Client: Which surface of the target does the binder cover? The target is a thioredoxin family protein from an Acholeplasmataceae bacterium, possibly a single domain of it, and the binder is an antibody Fv.

Target: MVNMITYLNSLNYNKEVTLNKKRVILLFTASWCLACDEILPKYEQWAKRYSNKLEFKIVDMHKNKRIVKKYDVASSLTFLIIENKTVINRFAGMQTDETFDYFINRK

Starting Fv: VH: QVKLVQSGAEVKKPGASVKVSCKASGYDSIYYNVAWVRQAPGQGLEWIGEIRVVNGKTNYAQKFQGRATMTADTSTSTVYMELSSLRSEDTAVYYCARSRIDLYRYGVWGQGTTVTVSS VL: DIQMTQSPSSLSASVGDRVTITCQASQDIEGELNWYQQKPGKAPKLLIYYANKLRSGVPSRFSGSGSGTDYTFTISSLQPEDIATYYCQQAEEPPYTFGGGTKVEIK

Consultant: It covers the N-terminal stretch from M1 to Y7, the loop around W32, the following helix through D37 and E44, and a patch from D60 to K65. All structures and outcomes here are computed, with a model judging each effect on binding, and none is measured. Numbering is sequential along each chain. Binder residues carry VH or VL, and unprefixed residues belong to the target. Each design is compared with the incumbent, the best so far.

Client: What does VH G107N do? That glycine in CDR-H3 makes no lasting contact with the target.

Consultant: The design comes out far ahead in the prediction and becomes the incumbent. The asparagine hydrogen-bonds to D37, which already pairs with VH R105. Nearby, VH R105 gains a hydrogen bond to the C33 backbone, and VH L103 shifts from S31 to C36. An amide can donate a hydrogen bond to a carboxylate, so it probably fills an unused opportunity and helps seat the loop.

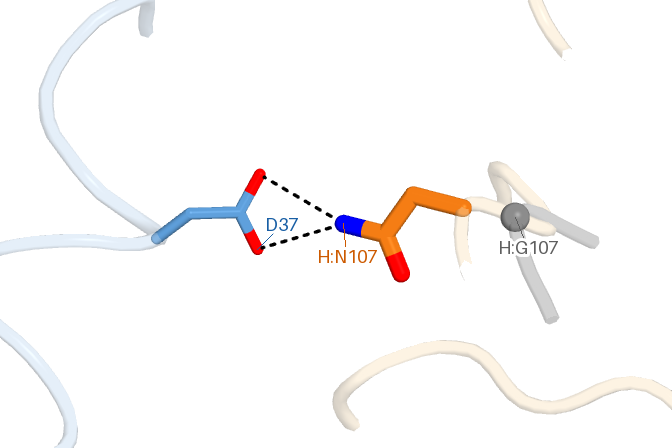
VH G107N beside target D37, with the old side chain in gray, the new one in orange and target residues in blue. The close-ups each come from a single predicted structure, whose polar contacts are dashed; the text follows the consensus of the predictions, so the two can differ.

Client: How about VH Y27H, in CDR-H1? The tyrosine hydrogen-bonds to E44.

Consultant: It ranks about level, so the incumbent stays. The shorter histidine holds no steady contact. E44 has other partners in VH S29 and VH R100, which may make this bond dispensable.

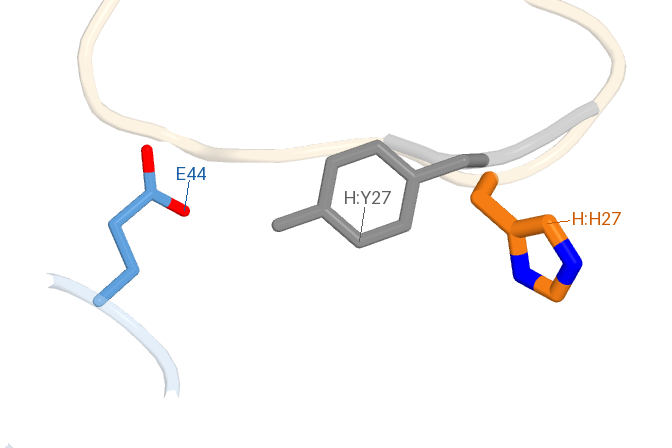
VH Y27H with target E44.

Client: VH D102 in CDR-H3 lies against Y7 and D60, close to the latter's negative charge. What happens with VH D102H?

Consultant: Predicted affinity hardly moves, and the mutation is not kept. Histidine touches the same residues without the charge repulsion. VH R100 gains contact with P41, while VH Y31 loses its hydrogen bond to the I5 backbone. Either the repulsion costs little or these changes offset one another.

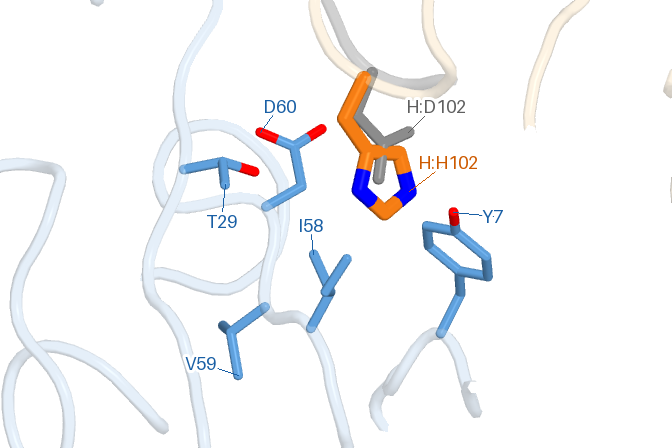
VH D102H among target Y7, T29, I58, V59 and D60.

Client: And VL Y49F? This framework tyrosine only grazes S31, C33 and L34 in the incumbent.

Consultant: The modelled interaction gets stronger, and this is the new incumbent. Phenylalanine settles against L34. Removing the hydroxyl leaves a wholly nonpolar ring, which plausibly suits the leucine better.

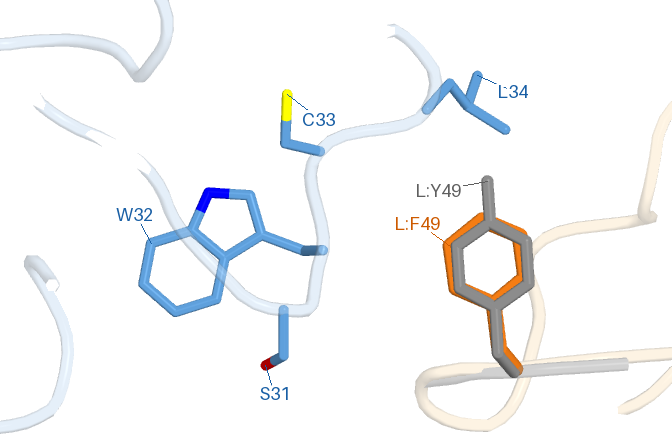
VL Y49F beside target S31, W32, C33 and L34.

Client: What if that phenylalanine, resting on L34, is changed by VL F49M?

Consultant: The design ranks far lower, so phenylalanine stays. Methionine does reach W32 and L34, but CDR-H3 rearranges: VH R100 trades its salt bridge with E44 for one with D37, and VH D102 leaves D60. Being nonpolar is apparently not enough here. A rigid, flat ring may support the interface in a way a flexible chain cannot.

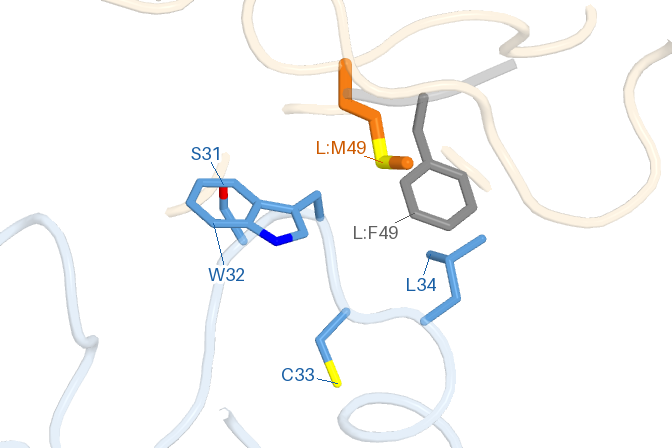
VL F49M beside target S31, W32, C33 and L34.

Client: VL E30 in CDR-L1 touches H62 and forms a salt bridge with K65. How does VL E30T fare?

Consultant: It is roughly a tie in the prediction, leaving the incumbent in place. Threonine just brushes H62, the salt bridge is gone, and VL E92 loses its hydrogen bond to H62. These polar contacts seem to add little, perhaps because water serves their partners nearly as well.

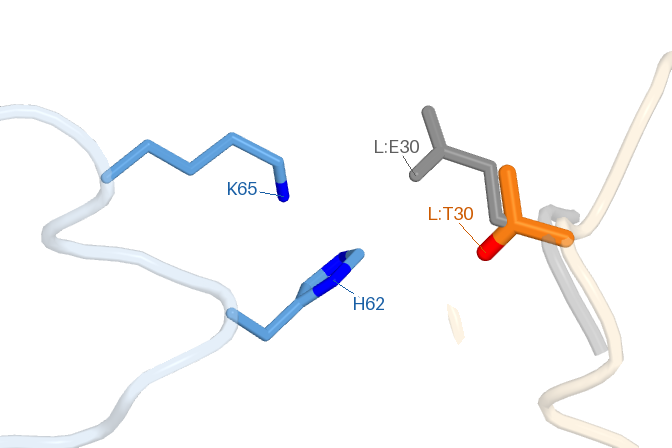
VL E30T with target H62 and K65.

Client: What about VL Y50H, where the CDR-L2 tyrosine leans on W32?

Consultant: No clear change in affinity is expected, and tyrosine is retained. Histidine keeps the W32 contact and hydrogen-bonds to S31, while the VL E92 backbone gains a hydrogen bond to K63. Either ring seems adequate beside the tryptophan, and the extra bonds bring no evident benefit.

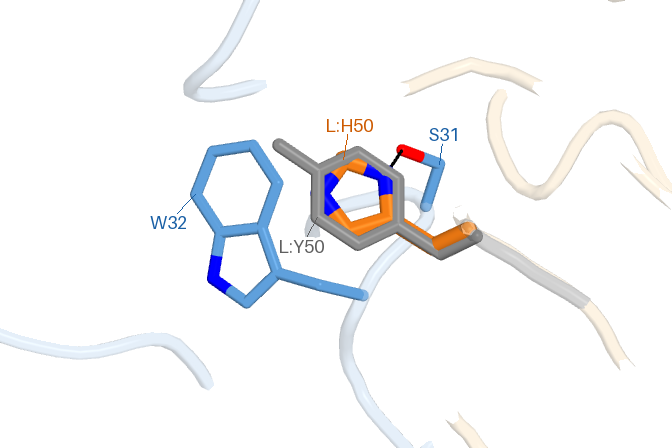
VL Y50H with target S31 and W32.

Client: VH Y104 in CDR-H3 rests against K63. What does VH Y104F give?

Consultant: The design ranks alongside the incumbent and does not replace it. Phenylalanine loses K63 and only skims S31, while VH Y27 gains some contact with E44. The tyrosine's contact with K63 therefore looks expendable.

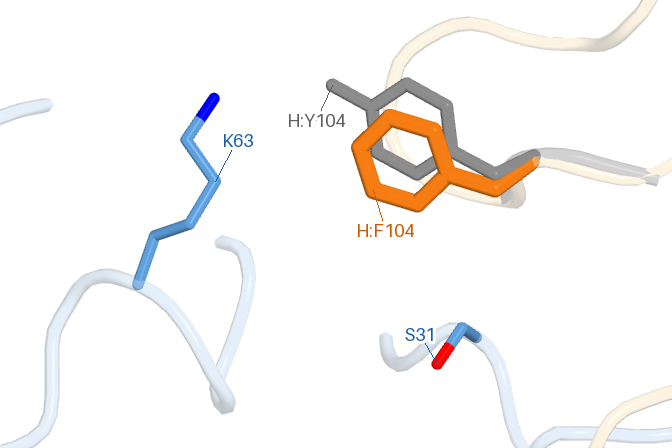
VH Y104F with target S31 and K63.

Client: And VH Y104K, replacing that same tyrosine next to K63?

Consultant: Predicted affinity rises, and the lysine is carried forward. It makes only glancing contact with S31 and H62, so the contacts do not explain the gain. Leaving K63 cannot be the whole reason, since phenylalanine does that too. The added charge or flexibility might help the loop, but that is conjecture.

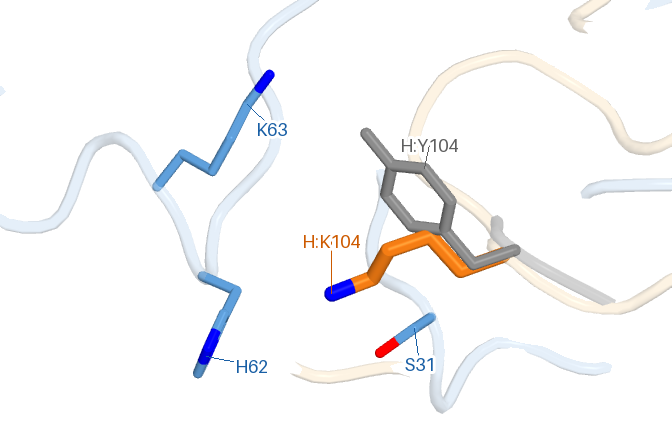
VH Y104K with target S31, H62 and K63.

Client: In CDR-H1, VH S29 hydrogen-bonds to E44. What is the effect of VH S29V?

Consultant: The modelled interaction gets much weaker, and serine stays. Valine cannot make that bond and touches M1 instead. VH Y31 loses hydrogen bonds to N3 and the I5 backbone, and VH D28 ends up near the negative E44, though it also pairs with K48. The branched side chain probably displaces the loop, which would explain why this costs so much more than losing the bond from VH Y27.

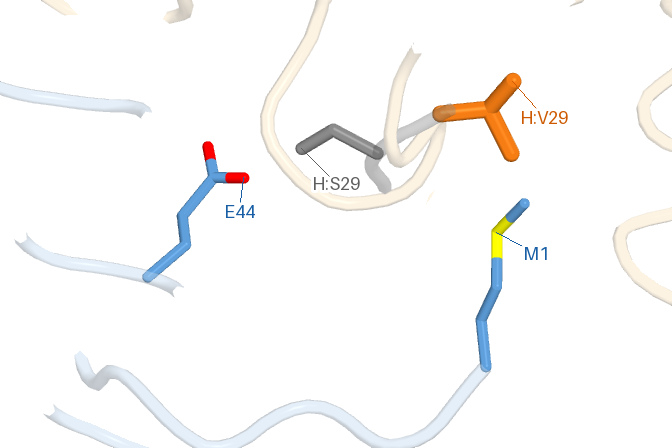
VH S29V with target M1 and E44.

Client: How does VH L103E do? The leucine, in CDR-H3, sits against A30 and C36.

Consultant: It comes out far behind in the prediction and is dropped. Glutamate gives up those contacts and brings a negative charge near D37. VH D102 picks up hydrogen bonds to Y7 and T29, but VH R100 loses P41. The likely trouble is a carboxylate in a largely nonpolar spot with another acid beside it.

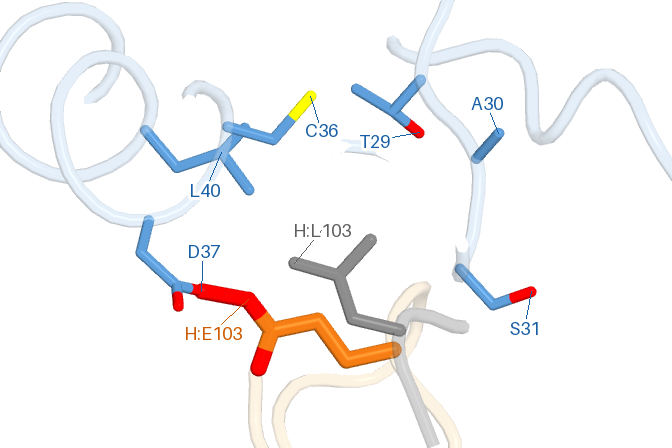
VH L103E among target T29, A30, S31, C36, D37 and L40.

Client: VL S56 in CDR-L2 has only a faint contact with L34. What about VL S56T?

Consultant: The ranking is essentially unchanged, and so is the incumbent. Threonine has no persistent contact with the target, consistent with a peripheral position where an extra methyl group matters little.

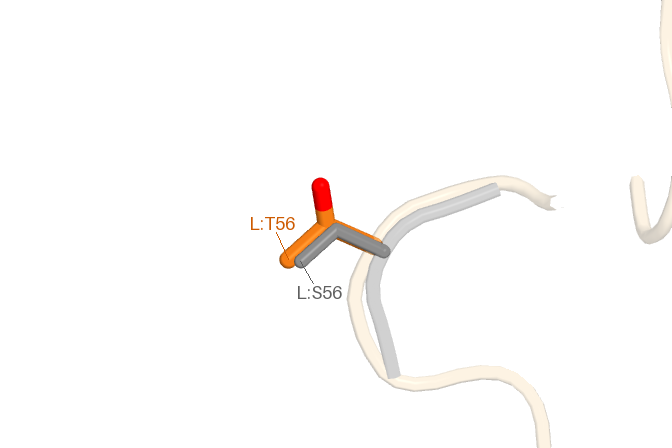
VL S56T, with no target residue near enough to be drawn.

Client: VH Y31 in CDR-H1 hydrogen-bonds to N3 and the backbone of M4 and I5, and lies against I5, Y7 and E44. What happens with VH Y31M?

Consultant: That mutation is expected to reduce affinity, so it is set aside. Methionine touches N3, Y7 and E44 but makes none of the hydrogen bonds. It seems to fill some of the space without securing the target's N-terminal stretch.

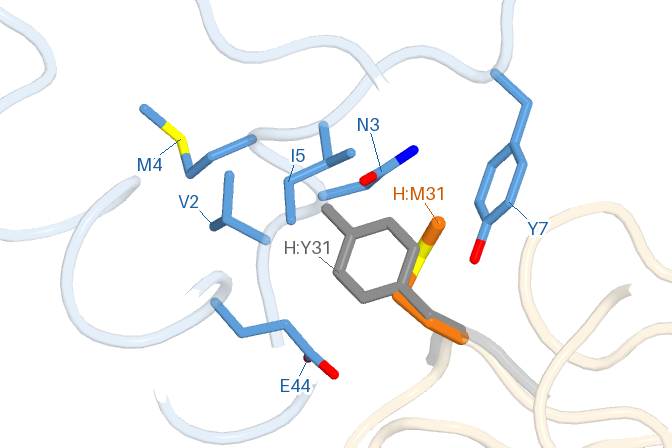
VH Y31M among target V2, N3, M4, I5, Y7 and E44.

Client: And VH Y31I, in place of the same hydrogen-bonding tyrosine?

Consultant: Predicted affinity falls sharply, and tyrosine stays. Isoleucine contacts N3, I5, Y7 and E44, again without hydrogen bonds, and VH R100 loses its salt bridge with E44. Both replacements suggest that nonpolar contact cannot stand in for tyrosine's polar bonds. Isoleucine's branched shape may additionally disturb its neighbours.

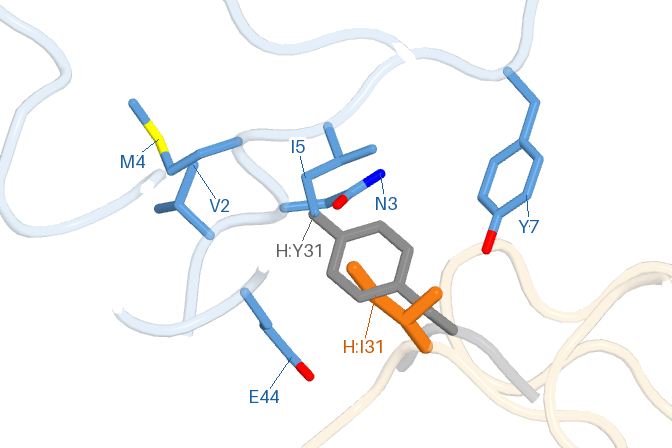
VH Y31I among target V2, N3, M4, I5, Y7 and E44.

Client: In the current incumbent, VL F49 lies against W32 and L34. What does VL F49Y do?

Consultant: The design ranks lower, so phenylalanine remains. Tyrosine keeps L34 but loses W32. The hydrogen bond from VH N107 to D37 also disappears, as does a salt bridge between VH D102 and K63. This agrees with the earlier comparison of the two rings, and suggests the hydroxyl fits poorly here.

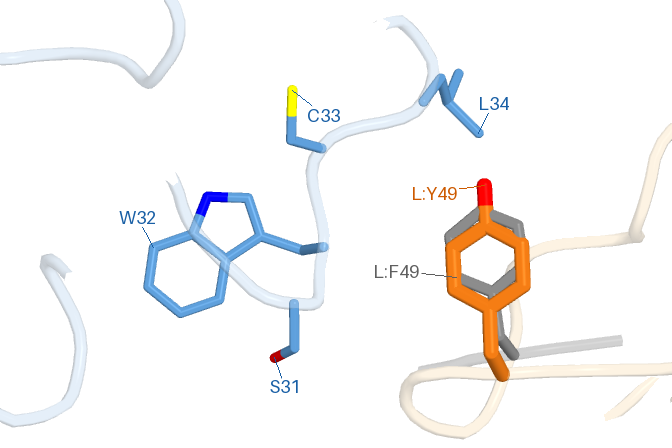
VL F49Y beside target S31, W32, C33 and L34.

Client: Which design is best overall?

Consultant: The one carrying VH G107N, VH Y104K and VL Y49F. It comes out far ahead of the start in the prediction, and its modelled interface is confident, though whether it really binds is unknown.

Final Fv: VH: QVKLVQSGAEVKKPGASVKVSCKASGYDSIYYNVAWVRQAPGQGLEWIGEIRVVNGKTNYAQKFQGRATMTADTSTSTVYMELSSLRSEDTAVYYCARSRIDLKRYNVWGQGTTVTVSS VL: DIQMTQSPSSLSASVGDRVTITCQASQDIEGELNWYQQKPGKAPKLLIFYANKLRSGVPSRFSGSGSGTDYTFTISSLQPEDIATYYCQQAEEPPYTFGGGTKVEIK

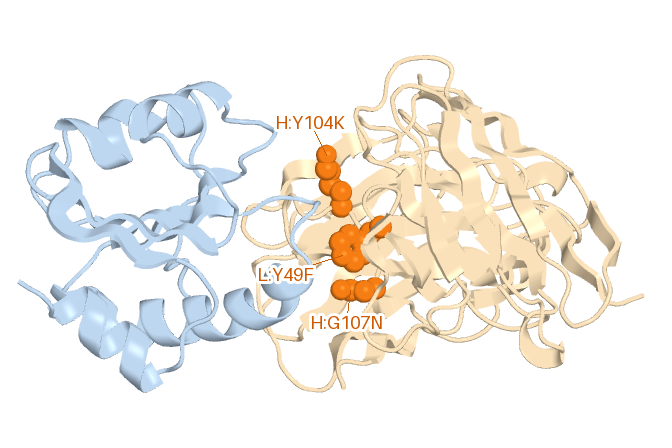
The whole final complex, with the target in pale blue, the binder in pale orange and the side chains that differ from the start as orange spheres.

Client: So what does this target want from a binder?

Consultant: The predictions favor polar partners for the helix acids: asparagine at VH 107 alongside VH R105 for D37, and a small hydrogen-bonding serine at VH 29 alongside VH R100 for E44. Those arginines are never mutated, so their role is inferred from contacts. The N-terminal stretch is best served by tyrosine at VH 31, with both ring and hydroxyl. Around the cysteines, the predictions favor nonpolar side chains: leucine at VH 103 against A30 and C36, and phenylalanine at VL 49 against W32 and L34. Lysine is preferred at VH 104, for unclear reasons.

They disfavor an acid at VH 103, valine at VH 29, aliphatic replacements at VH 31, and methionine or tyrosine at VL 49. VH 27, VH 102, VL 30, VL 50 and VL 56 tolerate the mutations tried, with no predicted gain.